# Refining a minibinder against the N-terminal domain of a *Nostocales* Type I restriction enzyme R protein

Target sequence: MSDIAILKEMIKETATVSLENDLDRRNKVILREPKPPNYYVTIRGMPDDDNVIIINPEEFKSLDTIFKGKNGECKRADFIIIADTGKKQTIICIEMKARKGGTMKDITEQLQGAKCFVAYCREIGQLFWDHPNFLKDYKWRFISIKNITQKTKTRFDPNQKSTSKLEIRQISGKFFQFNDLVHCQK

Starting binder sequence: GKYYSSDEGLTKDEFFAKVKALYPEKLSGIETFDELFDIATDSNSNFAVYEEDGKLWVNYYPDED

This is the structural model for those sequences.
Amino acid sequence: MSDIAILKEMIKETATVSLENDLDRRNKVILREPKPPNYYVTIRGMPDDDNVIIINPEEFKSLDTIFKGKNGECKRADFIIIADTGKKQTIICIEMKARKGGTMKDITEQLQGAKCFVAYCREIGQLFWDHPNFLKDYKWRFISIKNITQKTKTRFDPNQKSTSKLEIRQISGKFFQFNDLVHCQK
Amino acid sequence: GKYYSSDEGLTKDEFFAKVKALYPEKLSGIETFDELFDIATDSNSNFAVYEEDGKLWVNYYPDED
Repeated sequence: MSDIAILKEMIKETATVSLENDLDRRNKVILREPKPPNYYVTIRGMPDDDNVIIINPEEFKSLDTIFKGKNGECKRADFIIIADTGKKQTIICIEMKARKGGTMKDITEQLQGAKCFVAYCREIGQLFWDHPNFLKDYKWRFISIKNITQKTKTRFDPNQKSTSKLEIRQISGKFFQFNDLVHCQK
Repeated sequence: GKYYSSDEGLTKDEFFAKVKALYPEKLSGIETFDELFDIATDSNSNFAVYEEDGKLWVNYYPDED
């Protein structure tokens, strides 16, 4: 059983985002910010449905029922894309900021929360699906999407700051290609 | 990631010809813009091709060392 098939057995469909048809039977996904003004971005060139899952961890119940949250450990990113395309295995954690002035501290804590969620899923799959290599050796990408309004082109922020905890890529726009998100820009 | 953007006014055929001149071995057997677009939107591909505001551009990502 593939890692993606295991994840689709594990994660409720209500916590996922479905692929849509795009050009020439390629797939796209629309990631919608749930808070007003309800911005969205489109990612084109998505893998086939059997090779990808898009998770919205906001459906994961608040951790403030157990954790004190004092250090930001209850924060979550907006979306997580986990893909196994055969040649590439990638976990892409995405924070979307429609508001100006989002701090790197806040963005980092939200993306760390996504990493924690995936780590928890990894343990669940290893222990409850008896799959010791579940999500092993996946490459991680941490992405903050800003300025979602009128830009149609992917832009990488040349002044990106990396923290010692995560290498975060800040990008702008409403339309992205999966291949640009998967690959490291050097 | 290397990239190439079209000059203003290029047709798809002209854009394709320029991209193939940059990556002749990687695009061996690819003869049209539509064929380039098809392979570049494949999630296993090292290419990403955009069309934005009538302009075309491409990123290529070599395999990691």

Every structure and every verdict below is computed: a model's score of the interface, not a laboratory assay, decides how each candidate fares. Mutations are always in the binder.

## 1. D42→E and E64→P

Engineered into the working design, the D42→E and E64→P mutations together are predicted to loosen binding to the target by a wide margin. D42 sits in the loop after the binder's helix 2, where its backbone H-bonds to target N179. E64, near the binder's C-terminus, forms salt bridges with target K139 and R141. The model finds no reliable docked arrangement for the double mutant. Proline carries no charge, so losing those salt bridges probably contributes, but the pair can't be separated. The working design stays as it was.

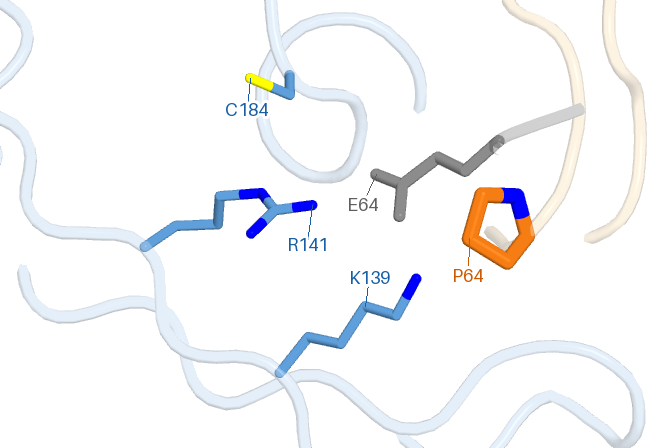
Binder E64→P, with the variant laid onto the earlier design's pose, near target K139, R141 and C184; old side chain gray, new one orange, target residues blue. Here and below, any dashes link polar atoms that lie close in one sampled model; the text follows the consensus of the predictions, so the two can differ.

## 2. K2→Y, N44→D, F47→W and W57→Y

Introduce K2→Y, N44→D, F47→W and W57→Y and what you get is no real shift in predicted binding. K2, near the N-terminus, has no steady target contact before or after. In the loop, D44 still H-bonds to target T85 and packs against T85 and K87, while its side chain now reaches the backbone of K87 instead of that of T85. W47 keeps the backbone H-bond to N179, and Y57 packs against R155. Elsewhere, binder D38 loses its salt bridge with R26. Gains and losses may offset each other. None of the four mutations is carried forward.

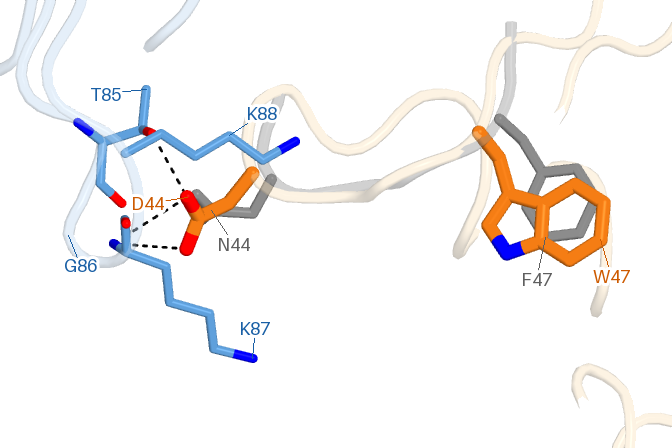
Binder N44→D and F47→W, near target T85, G86, K87 and K88.

## 3. F47→K and N59→Q

Comment attached to F47→K with N59→Q: in prediction, the pair seems to hurt binding badly. F47 opens strand 1 of the binder and holds target N179 through its backbone. N59, on strand 2, H-bonds to target D180. With both changed, the predicted complex no longer settles into a trustworthy pose. Glutamine is longer than asparagine and may not fit the same spot, but lysine at 47 could equally be at fault. Both original residues stay.

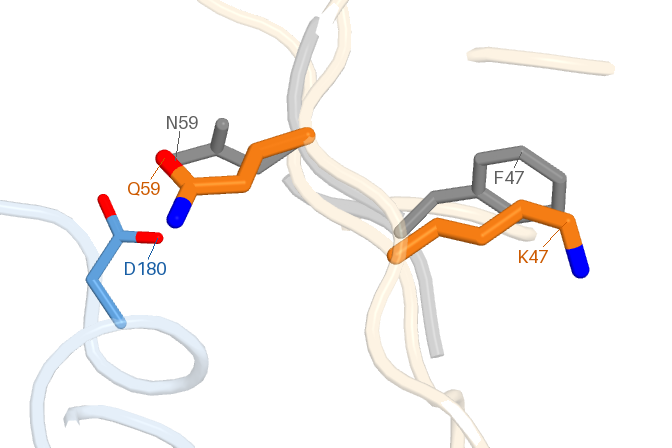
Binder N59→Q and F47→K, near target D180.

## 4. F47→A

Effect of F47→A on target engagement: improved relative to the working design, as predicted. This mutation is tested alone, so the credit is its own. The backbone H-bond from position 47 to target N179 survives, and neighboring A48 now also packs against D180. The phenylalanine side chain made no listed target contact, so trimming it costs nothing visible; the smaller residue may let the strand sit a little better. A47 joins the working design.

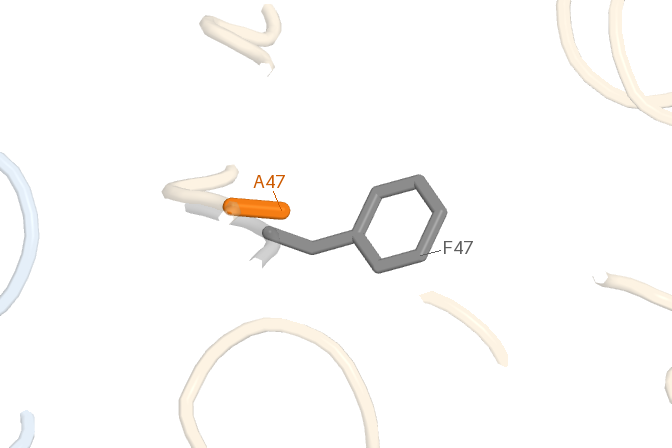
Binder F47→A, with no target residue close enough to be drawn.

## 5. A47→Y and Y50→W

Honestly, the A47→Y, Y50→W double mutant looks like a large step backward in the predictions. Y50, in strand 1, is a busy residue: it packs against target F176, Q177 and D180, and its side chain H-bonds to D180 and to the backbone of Q177. The model offers no dependable pose once both positions change. Tryptophan is bulkier than tyrosine and lacks its hydroxyl, which may cost some of those contacts, though Y47 is also a suspect. The working design keeps A47 and Y50.

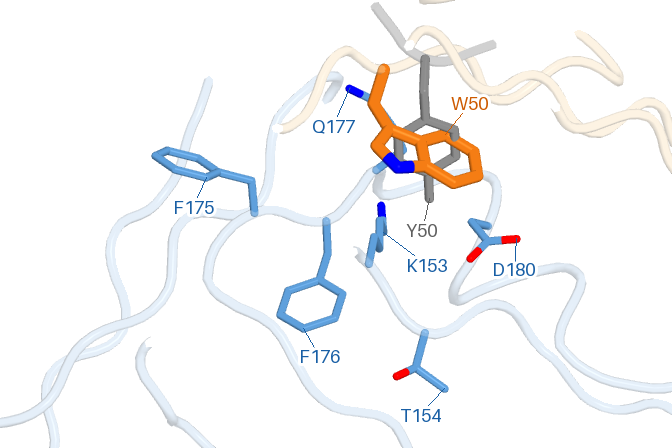
Binder Y50→W, near target K153, T154, F175, F176, Q177 and D180.

## 6. Y3→W, A47→S, V49→I and Y50→F

Where Y3→W, A47→S, V49→I and Y50→F are made together, this binder's predicted affinity slips a long way. Here the pose holds, so the contacts can be compared. W3 gains packing against target K153, and S47 and I49 keep their backbone H-bonds to N179 and Q177. F50, however, packs only against Q177, with its H-bonds to D180 and the Q177 backbone gone. Phenylalanine is tyrosine without the hydroxyl, so that loss is a likely contributor, not a proven one. All four mutations are dropped.

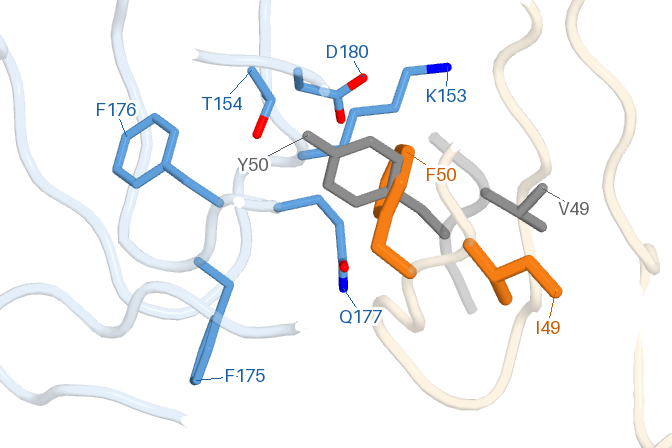
Binder Y50→F and V49→I, near target K153, T154, F175, F176, Q177 and D180.

## 7. D42→L

Engineered into the working design, the D42→L mutation is predicted to loosen binding to the target severely. It is a single change, so the loss belongs to this position. D42's listed contact is a backbone H-bond to target N179, which does not depend directly on the side chain. The contacts therefore don't fully explain the result, but swapping an acid for a greasy residue appears to be poorly tolerated here, and the docked pose is lost. D42 remains.

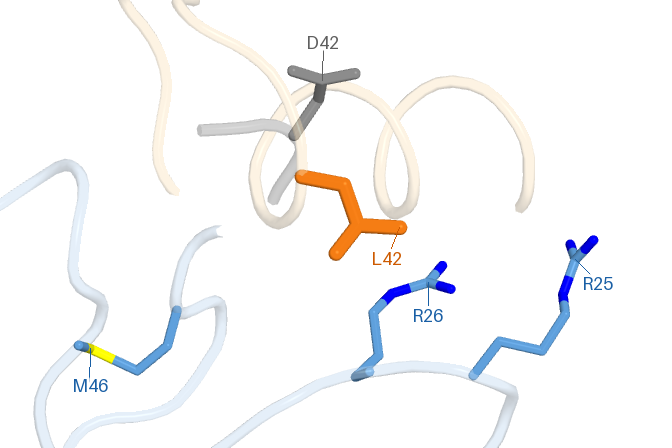
Binder D42→L, near target R25, R26 and M46.

## 8. T41→V and A48→R

Introduce T41→V and A48→R and what you get is a steep decline in predicted binding. T41, at the end of helix 2, only grazes target R26, G45, Q177 and N179 in the working design. A48, in strand 1, packs closely against Q177, N179 and D180. The double mutant has no pose the model trusts. Arginine is far larger than alanine, so crowding at 48 is a reasonable suspicion, but valine at 41 isn't cleared. Neither mutation is kept.

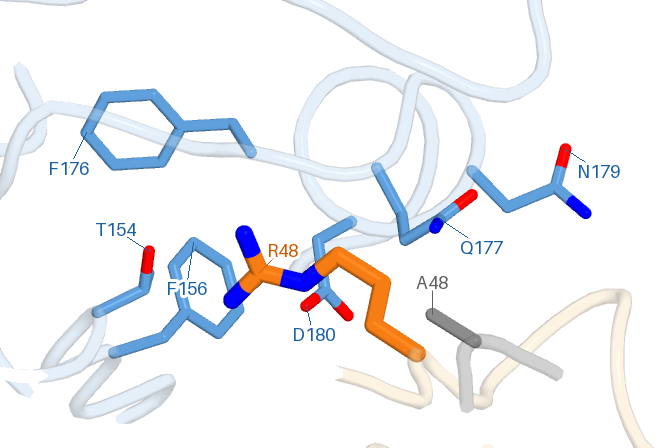
Binder A48→R, with the variant laid onto the earlier design's pose, near target T154, F156, F176, Q177, N179 and D180.

## 9. D38→I and D42→F

Comment attached to D38→I with D42→F: the predictions suggest the pair hurts binding a great deal. D38, in helix 2, both forms a salt bridge with target R26 and H-bonds to it through its backbone. Isoleucine has no charge to offer that arginine, which probably matters. D42→F removes a second acid at a position where leucine alone already fared badly. The predicted pose falls apart, and both aspartates stay in the working design.

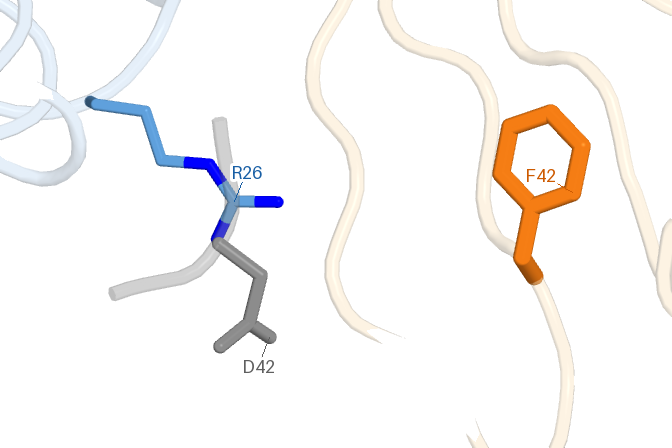
Binder D42→F, with the variant laid onto the earlier design's pose, near target R26.

## 10. A40→K

Effect of A40→K on target engagement, as predicted: strongly reduced relative to the working design. A40 lies in helix 2, and its backbone H-bonds to target N179. K40 instead packs against target D24, an oppositely charged residue, yet the N179 H-bond disappears, as does D38's backbone H-bond to R26. A long side chain probably disturbs how this part of the helix sits. The new contact doesn't make up for the old ones, and A40 is retained.

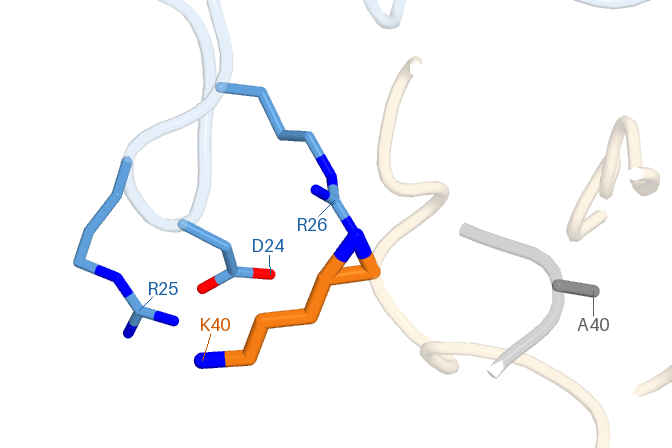
Binder A40→K, with the old binder laid onto the new pose, near target D24, R25 and R26.

## 11. S43→Q, S45→D, Y61→W and E64→S

Honestly, the S43→Q, S45→D, Y61→W, E64→S mutant looks like a major step backward, in prediction. Four contact residues change at once. S43 packs against target P47 and F178; S45 H-bonds to K88, H183 and N179; Y61 H-bonds to D180 and packs against H183; E64 engages H183 and the backbone of C184. No convincing pose remains. One plausible cost is tryptophan's lack of tyrosine's hydroxyl at 61, but nothing here isolates it. The working design is unchanged.

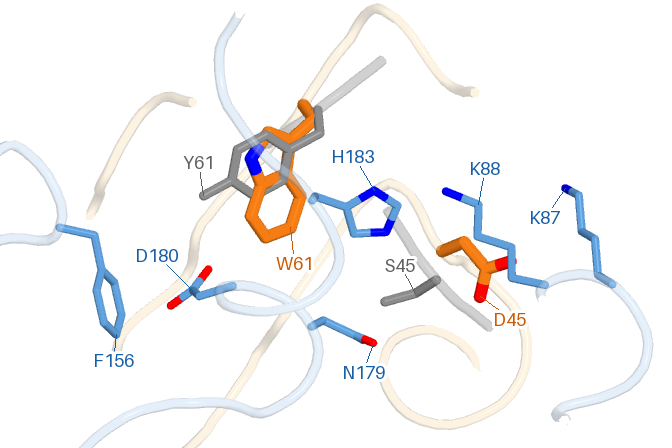
Binder Y61→W and S45→D, near target K87, K88, F156, N179, D180 and H183.

## 12. D34→A, A48→L, Y50→W and N59→G

Where D34→A, A48→L, Y50→W and N59→G are made, this binder's affinity is predicted to drop sharply. D34, in helix 2, merely brushes target R25. The other three sit at the heart of the strand contacts: A48 against Q177, N179 and D180; Y50 against F176, Q177 and D180; N59 H-bonded to D180. Glycine has no side chain with which to replace asparagine's polar group, a probable loss among several. The model can't place the mutant with confidence, and none of the changes is adopted.

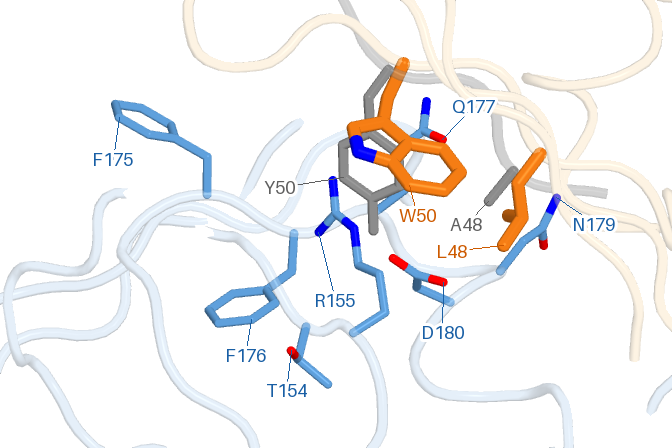
Binder Y50→W and A48→L, near target T154, R155, F175, F176, Q177, N179 and D180.

## 13. I39→M and E52→D

Engineered into the working design, the I39→M and E52→D mutations are predicted to loosen binding to the target markedly. I39, in helix 2, has no steady target contact either way. E52, in strand 1, goes from grazing F175 to H-bonding, as D52, with the backbone of K153. T41 also gains packing against R26. Against that, N44 loses a backbone H-bond to K88 and A48 stops packing against D180. These modest exchanges don't explain so large a drop. I39 and E52 stay.

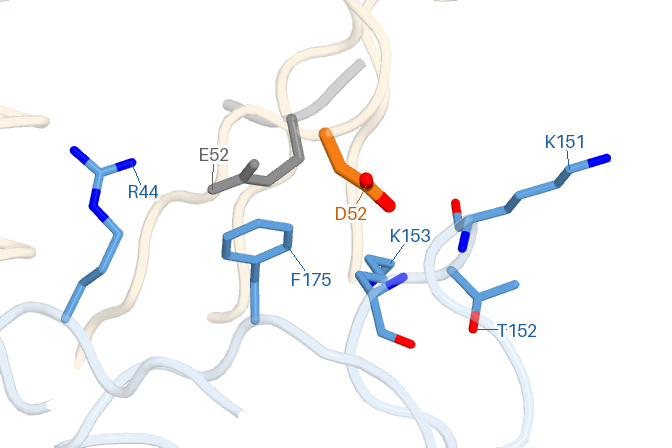
Binder E52→D, near target R44, K151, T152, K153 and F175.

## 14. T41→E, S43→Q, N46→S and E64→Q

Introduce T41→E, S43→Q, N46→S and E64→Q and what you get is a heavy decline in predicted binding. T41 touches the target only lightly, S43 packs against P47 and F178, N46 packs against H183, and E64 engages H183 and the backbone of C184. The model loses its confident placement of the binder. Glutamine is much bulkier than serine, so position 43 may be crowded, but four simultaneous changes leave the cause open. All are set aside.

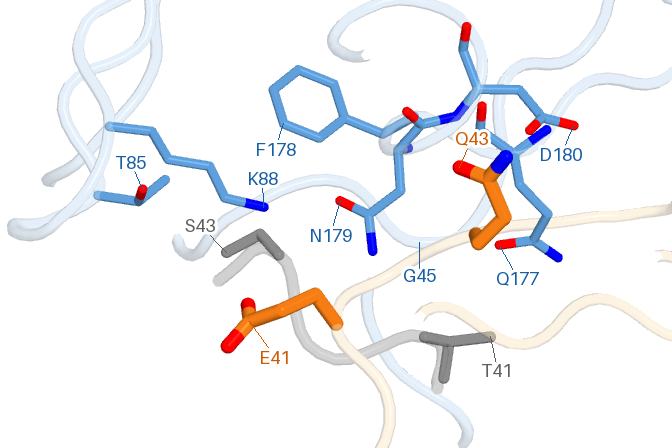
Binder S43→Q and T41→E, with the variant laid onto the earlier design's pose, near target G45, T85, K88, Q177, F178, N179 and D180.

## 15. K2→E and F37→Y

Comment attached to K2→E with F37→Y: the pair seems to help binding, according to the predictions. Position 2 has no steady target contact before or after. F37, in helix 2, packs against target R25, while Y37 makes no steady contact at all. The listed contacts thus offer no reason for the gain, and the two mutations can't be told apart. Both E2 and Y37 enter the working design.

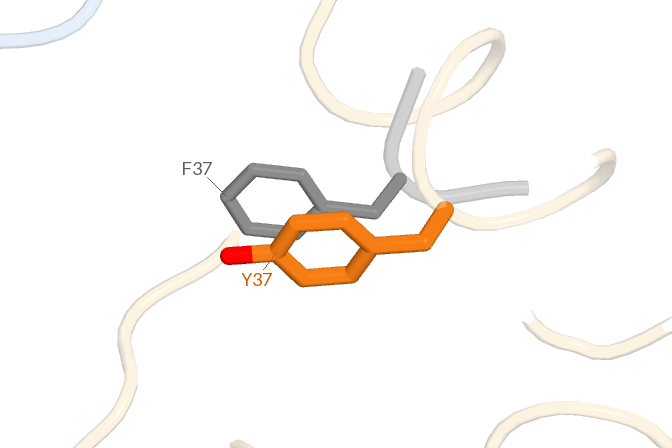
Binder F37→Y, with the old binder laid onto the new pose and no target residue close enough to be drawn.

## 16. D38→K, S43→D, N46→G and E64→D

Effect of D38→K, S43→D, N46→G and E64→D on target engagement: greatly reduced relative to the working design, as predicted. K38 loses all steady contact with target R26; two positive charges would be expected to repel. D43 does form a new salt bridge with R26, but the R26 contacts of T41 and D42 vanish, along with S45's backbone H-bond to N179. D64 packs against H183 in place of E64's salt bridges with K139 and R141. The working design keeps its original residues at all four positions.

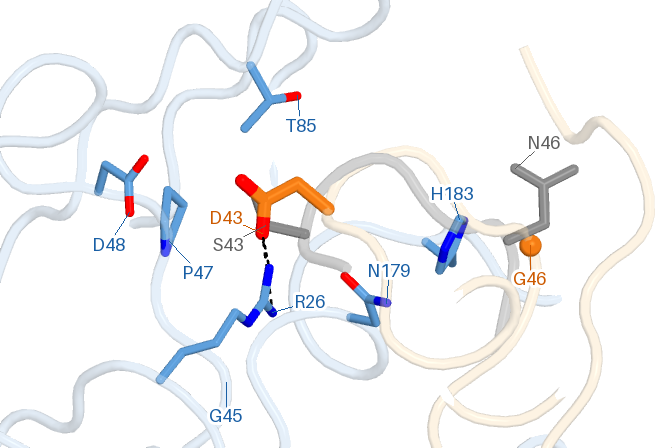
Binder S43→D and N46→G, near target R26, G45, P47, D48, T85, N179 and H183.

## 17. Y23→D, S28→A, N44→D and A47→Y

Honestly, the Y23→D, S28→A, N44→D, A47→Y mutant looks like an improvement, as far as prediction goes. Positions 23 and 28, both in loops, have no steady target contact before or after. D44 keeps its hold on T85 and K87 and adds a backbone H-bond to K88; an acid plausibly suits this lysine-bearing stretch. Y47 keeps the backbone H-bond to N179, and S45 gains an H-bond to the same residue. The credit is shared, since nothing separates the four. All are carried forward.

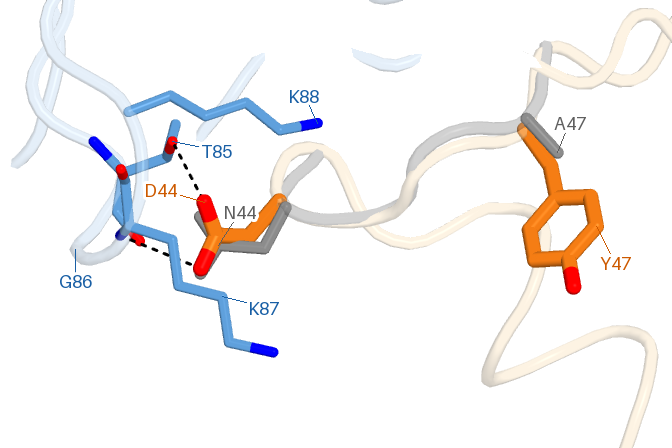
Binder N44→D and A47→Y, near target T85, G86, K87 and K88.

## The final design

This last working design is the best of the run, and is predicted to bind far better than the starting one. It carries K2→E, Y23→D, S28→A, F37→Y, N44→D and A47→Y.

Final binder sequence: GEYYSSDEGLTKDEFFAKVKALDPEKLAGIETFDELYDIATDSDSNYAVYEEDGKLWVNYYPDED

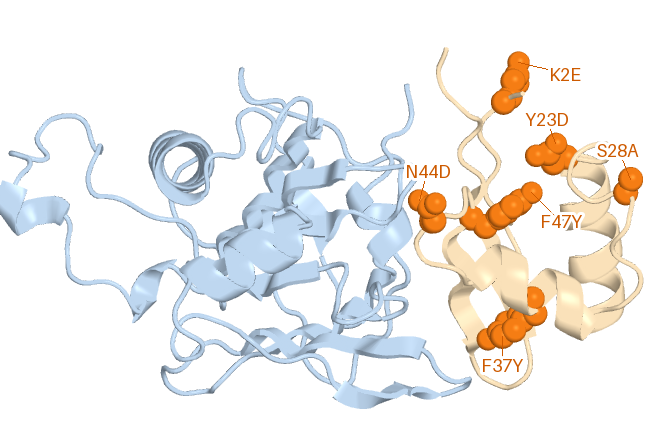
The whole final complex, with the target in pale blue, the binder in pale orange, and side chains that differ from the start as orange spheres.

## What this target wants from a binder

The predictions favor keeping an acid at binder positions 38 and 42. D38 pairs with target R26, and both replacements tried there, isoleucine and lysine, fared badly, though always in company. At 42, leucine failed alone; phenylalanine and glutamate failed alongside other changes. Position 40 favors a small residue, since lysine alone was costly.

In strand 1, Y50 looks worth protecting for both its ring and its hydroxyl: every set that replaced it lost heavily. A48 seems to want to stay small, and N59 to stay as it is, facing D180, but those changes also came in groups. The same doubt covers S43, Y61 and E64, whose replacements all sat in losing sets.

There is more freedom at 44 and 47. Aspartate at 44, near target K87 and K88, appears in one neutral and one improved set. Position 47 works mainly through its backbone: alanine helped alone, and tyrosine was accepted later despite failing beside Y50→W. Finally, the gain from K2→E with F37→Y is a reminder that contacts don't explain everything. What the predictions most favor avoiding is a lost acid opposite R26, bulk where alanine fits, and any disturbance of Y50.